A binder at this site had to cover a greasy patch, made largely of loops, while also accommodating the lysines and a glutamine around it. The target was the glycerol uptake operon antiterminator regulatory protein from Bacillales, and the binder was a helical minibinder of 64 residues. All structures and shifts in binding were predicted by computation, and none was checked by experiment.

Target sequence: MNKEADFLQQLGQDRLIASIKSPKNLEQFIETEIQAAFLLTGNISVIKRYVDLLKQHNRTVFLHVEKIPGISYDREGLKFLAKFVKPTGIVTTKSSLINYAKQEGLVAIQRLFLVDTDAVAQGLKTVQDIKPDALELMPGLIPEMIEKVVKKTSIPIITGGLIQNESHIQAALKAGATAVSTGKSWLWKKYE

Starting binder: MSREEKLRIAKELVEKWIETKDPKVLEELYEKFPDEEIVLKVAVESYKQTGDKEEVIDFLSDFF

Predicted starting complex, target first:
């Protein structure tokens, strides 16, 4: 079974991705049963060590290409991540990096901001051509827009941003998101 | 306006509103960022519900 299918299957079981924003969060995450994390802390000097630790605990880990100090936000930085850091995948707003990430064997998540209905519709057209493995919608607090996106694509939907309680999570899941991401460690559990 | 400059201004206005609770500050925020108004209103409402300034500022940093 390929890496993308395994990730998506587990994501549908947990319904949650942990957004790790500090080393303390990393320690807290390891103690949960949640499989997937967005690793949002660390620079070039420590990022491999953090990824290795999470992989040693059998977790799937995603990096935001844009958010790692010391690593260029382009194809060469992505190549470094793929060859030497070896996360499970990446998240990026830059659609031009999605195909390259997939060529390097990374799971590739495209981020899209829910600015207005026309901008979302245009972004969705671009995403249909590029075919990321999943789409992350932000913020996670606009369930009617999430629902509209889910109805227009077969690409699995993750949502996050400003998710701070279980009511937020349940609203996003009801709108059709496969999973919700949050940095609030007390929410790091499985959801229906 | 550059993305960096937009972020700086948006952060300043949100922080000022959090400190003062002056609705004119929010009016200025929405006037300066009309295309982003929906997202900014969601972020403001999130702060009203939770009081978590850091979560809102982190979101703005991702957004801009």
């Amino acid at each position: 079974m390929n890496k993308e299918a395994d990730f998506l299957q587990q994501l549908g079981q947990d319904r949650l991705i942990a957004s790790i924003k500090s080393p303390k969060n990393l320690e807290q995450f390891i103690e949960t049963e949640i499989q997937a994390a967005f690793l949002l802390t660390g620079n070039i000097s420590v990022i491999k060590r953090y990824v290795d630790l999470l992989k040693q605990h059998n977790r799937t880990v995603f990096l935001h290409v844009e958010k790692i100090p010391g690593i260029s936000y382009d194809r060469e930085g992505l190549k470094f991540l793929a060859k030497f850091v070896k996360p499970t995948g990446i998240v990026t707003t830059k659609s031009s990096l999605i195909n390259y990430a997939k060529q390097e064997g990374l799971v590739a998540i495209q981020r899209l901001f829910l600015v207005d209905t026309d901008a979302v519709a245009q972004g969705l057209k671009t995403v249909q051509d590029i075919k990321p493995d999943a789409l992350e919608l932000m913020p996670g607090l606009i369930p009617e827009m999430i629902e509209k996106v889910v109805k227009k694509t077969s690409i699995p939907i993750i949502t996050g941003g400003l998710i701070q309680n279980e009511s937020h999570i349940q609203a996003a899941l009801k709108a059709g998101a496969t999973a919700v991401s949050t940095g609030k460690s007390w929410l790091w559990k499985k959801y229906e | 306006m550059s993305r960096e400059e937009k972020l700086r201004i948006a952060k300043e206005l949100v922080e000022k509103w959090i400190e003062t609770k002056d609705p004119k500050v929010l009016e200025e925020l929405y006037e300066k960022f009309p295309d982003e108004e929906i997202v900014l209103k969601v972020a403001v409402e999130s702060y009203k519900q939770t009081g978590d300034k850091e979560e809102v500022i982190d979101f703005l940093s991702d957004f801009f």

In the starting design, the first incumbent, binder residues Val39 and Val42 on helix 3 and Phe59 and Phe63 on helix 4 covered the patch, which included target Phe113, Val115, Pro139 and Leu162. Binder Ser46 and Thr50 hydrogen-bonded to target Gln164, while binder Asp52 and Glu55 formed salt bridges with target Lys184.

Introduced into the incumbent, A43F produced a large loss in predicted binding. Binder Ala43, on helix 3, had only grazed target Leu162, and with phenylalanine there the complex could not be modelled reliably. The position probably lacked room for a ring.

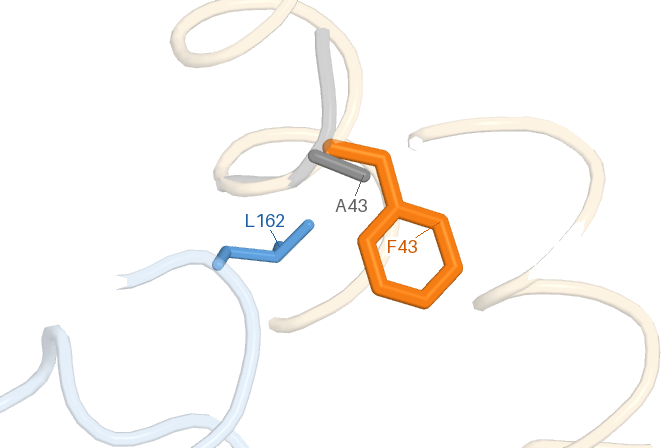
A43F beside target Leu162, with the old side chain in gray, the new one in orange and the target in blue. Only one of the repeated predictions is pictured each time, with dashes for its possible hydrogen bonds; the text counts only contacts that most of the models share.

I38V/D58M seemed to diminish predicted affinity. Binder position 38, on helix 3, brushed target Val115 with either side chain, while Met58, on helix 4, lay against target Lys21 more fully than the aspartate had. Removing a negative charge near that lysine may have hurt, but neither mutation was tested alone.

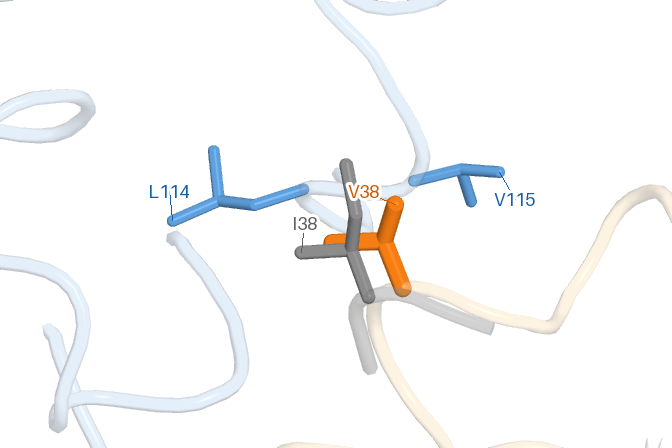
I38V with target Leu114 and Val115.

Computed against the incumbent, V39I/D62L came out positive for binding and was carried forward. Binder Ile39 kept valine's contacts with target Val115 and Pro139 and also reached Phe113 and Leu114. On helix 4, Leu62 replaced a scarcely engaged aspartate and settled against target Met138, which binder Phe59 let go. Fuller nonpolar coverage was a plausible cause, though the credit could not be divided between the mutations.

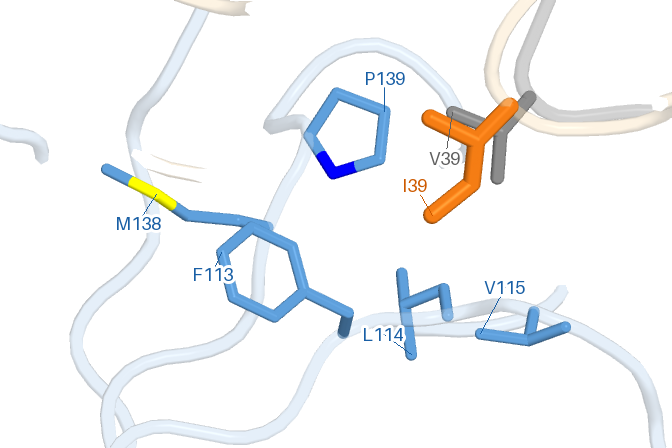
V39I among target Phe113, Leu114, Val115, Met138 and Pro139.

Placed in this new incumbent, T50S/E55N caused a steep fall in modelled binding. Binder Thr50 had hydrogen-bonded to target Gln164, and Glu55, on helix 4, had paired with target Lys21 and Lys184 and bonded to the backbone of Leu162. Neither replacement held a lasting contact, and the binder sat differently on the target. Asparagine, shorter and neutral, could not reproduce the salt bridges.

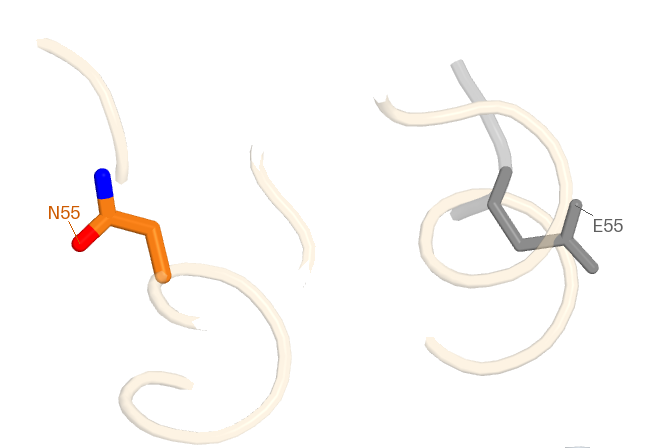
E55N, with the earlier binder overlaid on the mutant's pose.

S61D appeared to leave predicted affinity intact and was not adopted. This helix 4 position hydrogen-bonded to target Lys67 through the backbone both before and after, which may explain why the side chain mattered little.

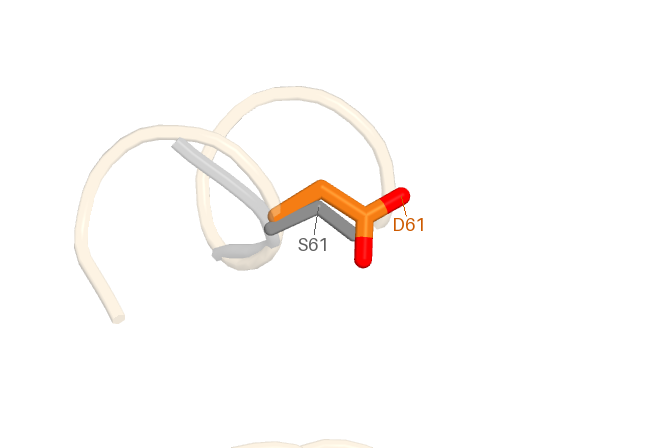
S61D in close-up, with no target residue near enough to draw.

Compared with the incumbent, D52N/E55D was computed to be strongly negative for binding. In the binder loop between helices 3 and 4, Asn52 gave up the salt bridge to target Lys184. Binder Asp55 still paired with that lysine and bonded to target Gln164, but no longer reached Lys21 or Leu162. Binder Ser46 and Thr50 also lost their bonds to Gln164, and Val42 left target Pro139, suggesting that the polar network depended on both charge and reach.

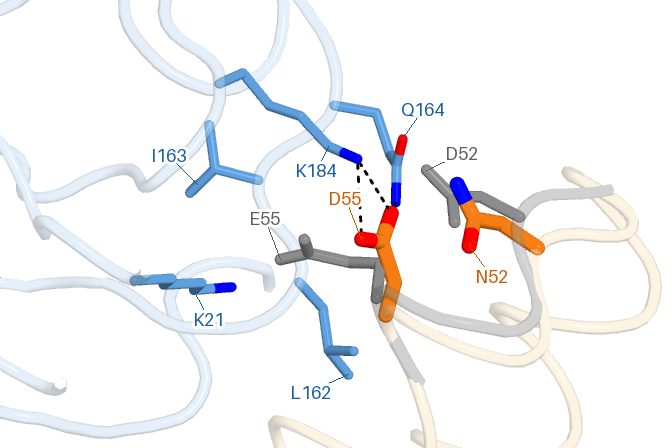
D52N/E55D with target Lys21, Leu162, Ile163, Gln164 and Lys184.

Introduced alone, T50S produced no net change in predicted binding, and the incumbent kept its threonine. Binder Ser50 preserved the hydrogen bond to target Gln164 without the accompanying packing. The methyl group thus looked dispensable, which implicated E55N, alone or in combination, in the earlier T50S/E55N loss.

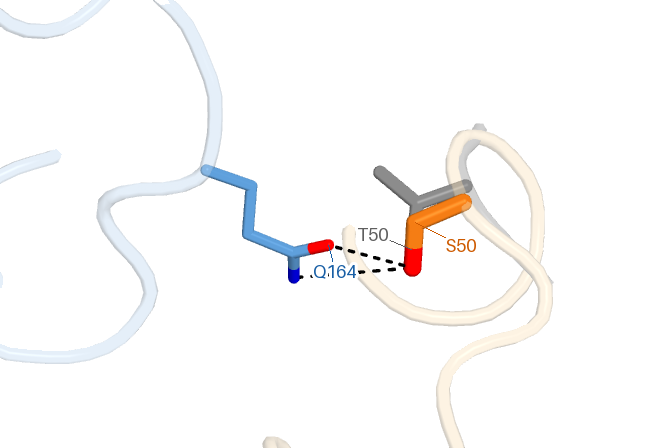
T50S next to target Gln164.

D52K seemed to diminish predicted affinity sharply. The binder's loop aspartate had paired with target Lys184, and the mutant had no dependable placement on the target. Reversing the charge presumably turned an attraction into a repulsion.

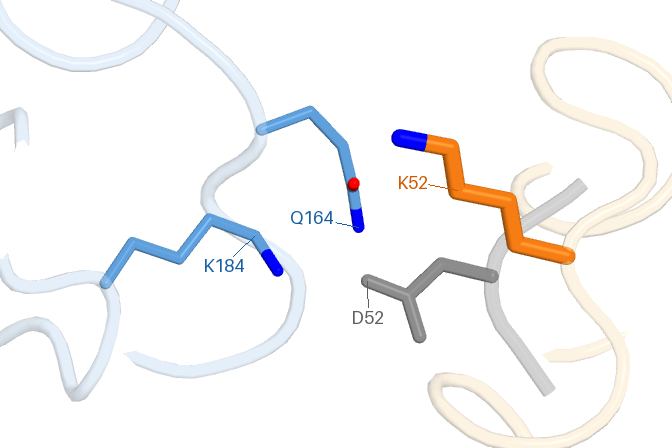
D52K with target Gln164 and Lys184.

Computed against the incumbent, V42L was flat for binding and was set aside. Binder Val42 had rested on target Pro139, Leu141 and Ile142, whereas leucine kept only Pro139. Binder Ile38 and Ile39 lost contact with target Asp116 and Leu114, respectively, and Asp52 replaced Ser46 as a hydrogen-bond partner of target Gln164. The contacts did not explain why this cost so little.

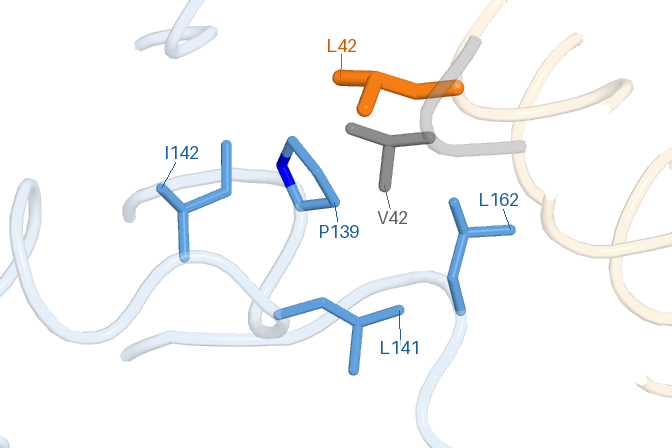
V42L among target Pro139, Leu141, Ile142 and Leu162.

Built into the incumbent, F59V brought a large loss in expected binding. The ring of binder Phe59 had spanned target Pro139, Gly161 and Leu162, and no trustworthy complex emerged without it. Valine was probably too small to cover that surface.

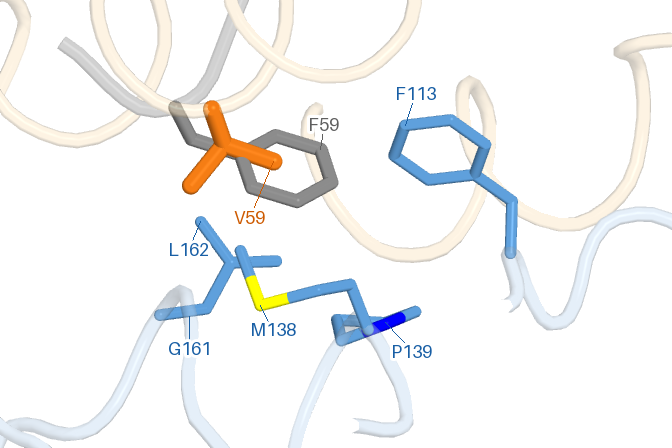
F59V with target Phe113, Met138, Pro139, Gly161 and Leu162.

T50L appeared to weaken modelled affinity severely. Binder Thr50 had engaged target Gln164, and the mutant's position on the target was uncertain. Because serine had been tolerated here, the likely cause was the missing hydroxyl, the added bulk or both.

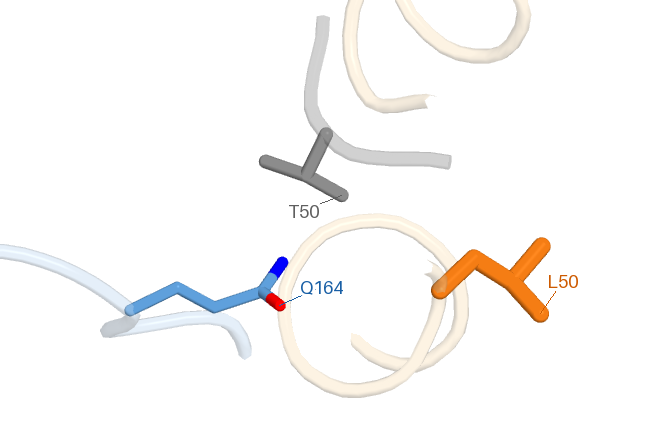
T50L near target Gln164, with the mutant overlaid on the earlier design's pose.

Set against the incumbent, F63L was computed as positive for binding and was kept. Both side chains at this helix 4 position leaned on target Phe113, so the contacts offered no clear reason. Leucine may simply have fitted better beside the target's ring.

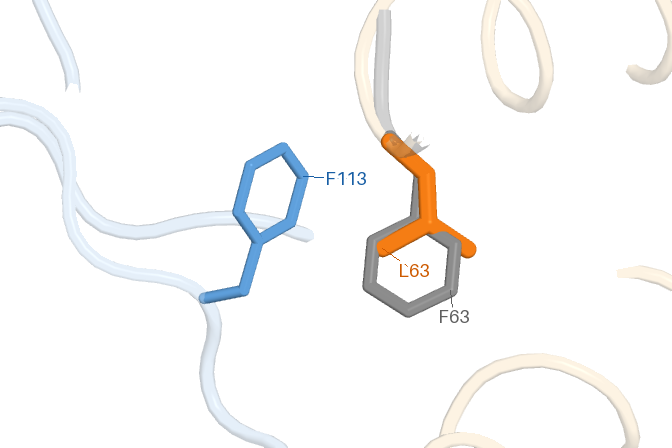
F63L beside target Phe113.

Added to that incumbent, D35V produced a gain in predicted binding and was also retained. Binder position 35, on helix 3, only skimmed target Val115 in either form, and binder Phe59 lost contact with target Phe113 and Gly161. These changes did not account for the gain, although removing a charge at the rim of a nonpolar patch might have helped.

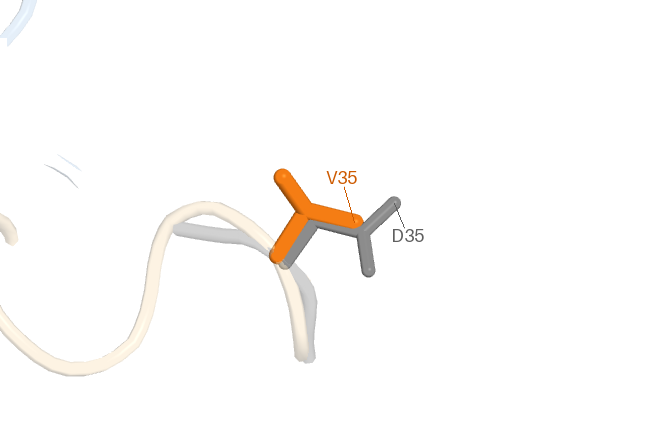
D35V in close-up, with no target residue within drawing range.

S46I seemed to cut predicted affinity heavily. Binder Ser46 had touched target Leu162 and hydrogen-bonded to Gln164, whereas isoleucine pressed on Leu141 and Gln164 with no hydroxyl to offer. Binder Thr50 lost its own bond to that glutamine and Val42 came off target Pro139, as though the branched side chain had displaced its neighbours.

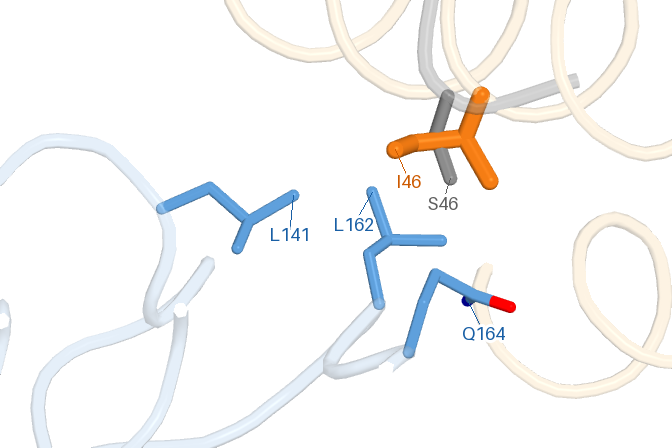
S46I with target Leu141, Leu162 and Gln164.

Computed against the incumbent, I39M was negative for binding. Binder Met39 retained target Phe113, Val115 and Pro139 but missed Leu114, and binder Val42 parted from target Pro139, Leu141 and Ile142. New contacts from binder Arg3, Ile38 and Asp52 to target Tyr73, Val115 and Gln164, respectively, did not compensate. Compact isoleucine probably seated helix 3 better than flexible methionine.

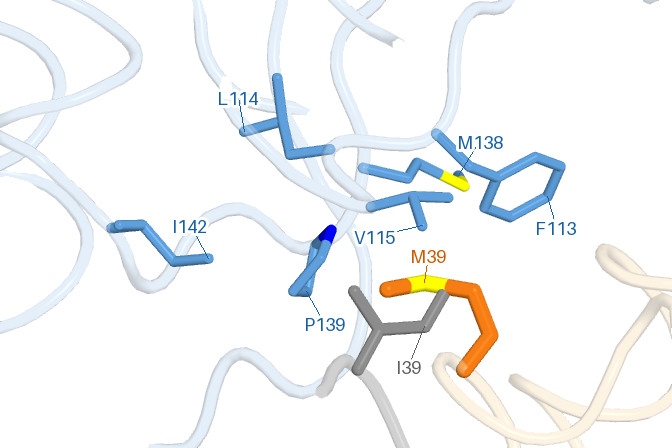
I39M among target Phe113, Leu114, Val115, Met138, Pro139 and Ile142.

Introduced into the incumbent, D58E led to a loss in modelled binding. Either acid on helix 4 lay against target Lys21 and formed a salt bridge with it, and binder Phe59 regained target Gly161. The contacts left the loss unexplained, though the longer side chain may have been costlier to hold still.

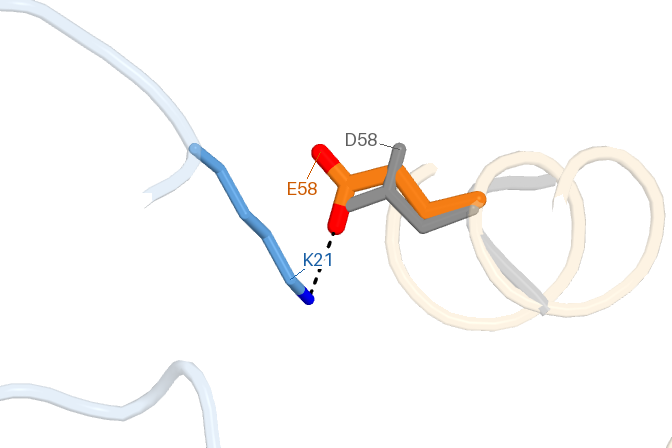
D58E next to target Lys21.

E36K appeared to lower predicted affinity. Binder Glu36, on helix 3, had made glancing contact with target Val115, while lysine found no stable partner; binder Phe59 again picked up target Gly161. Extra positive charge may have been unwelcome at a lysine-rich site, but no direct contact showed this.

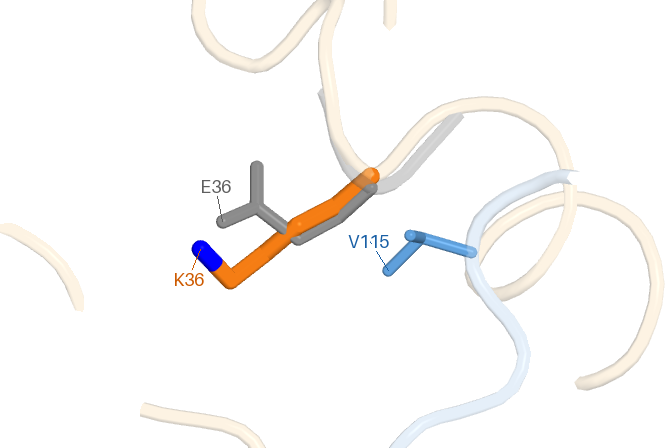
E36K near target Val115.

The best design overall carried D35V/V39I/D62L/F63L. It was predicted to bind far better than the starting design, and its interface was modelled with confidence.

Final binder: MSREEKLRIAKELVEKWIETKDPKVLEELYEKFPVEEIILKVAVESYKQTGDKEEVIDFLSLLF

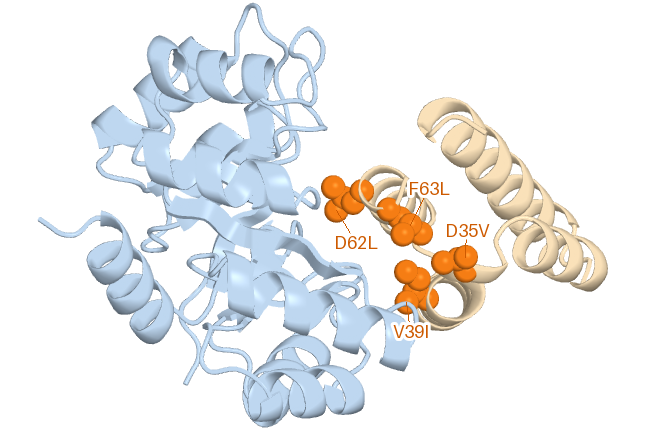
The final complex, with the target in pale blue, the binder in pale orange and the side chains changed by D35V/V39I/D62L/F63L as orange spheres.

Overall, the predictions favored closely fitting nonpolar side chains over the patch: binder Ile39 on target Phe113, Leu114, Val115 and Pro139, valine or leucine at binder position 42, and the ring of binder Phe59 on target Pro139 and Leu162. They also preferred binder Leu63 against target Phe113 and binder Val35 at the rim. Binder Leu62 covered target Met138, but was tested only together with Ile39.

At the polar edge, they favored small hydroxyl side chains at binder positions 46 and 50 for target Gln164, and the acids Asp52, Glu55 and Asp58 for target Lys184 and Lys21. They disfavored bulk at binder positions 43, 46 and 50, a small side chain at 59, methionine at 39, lysine at 36 or 52, and mutants that neutralized or resized the acids facing those target lysines.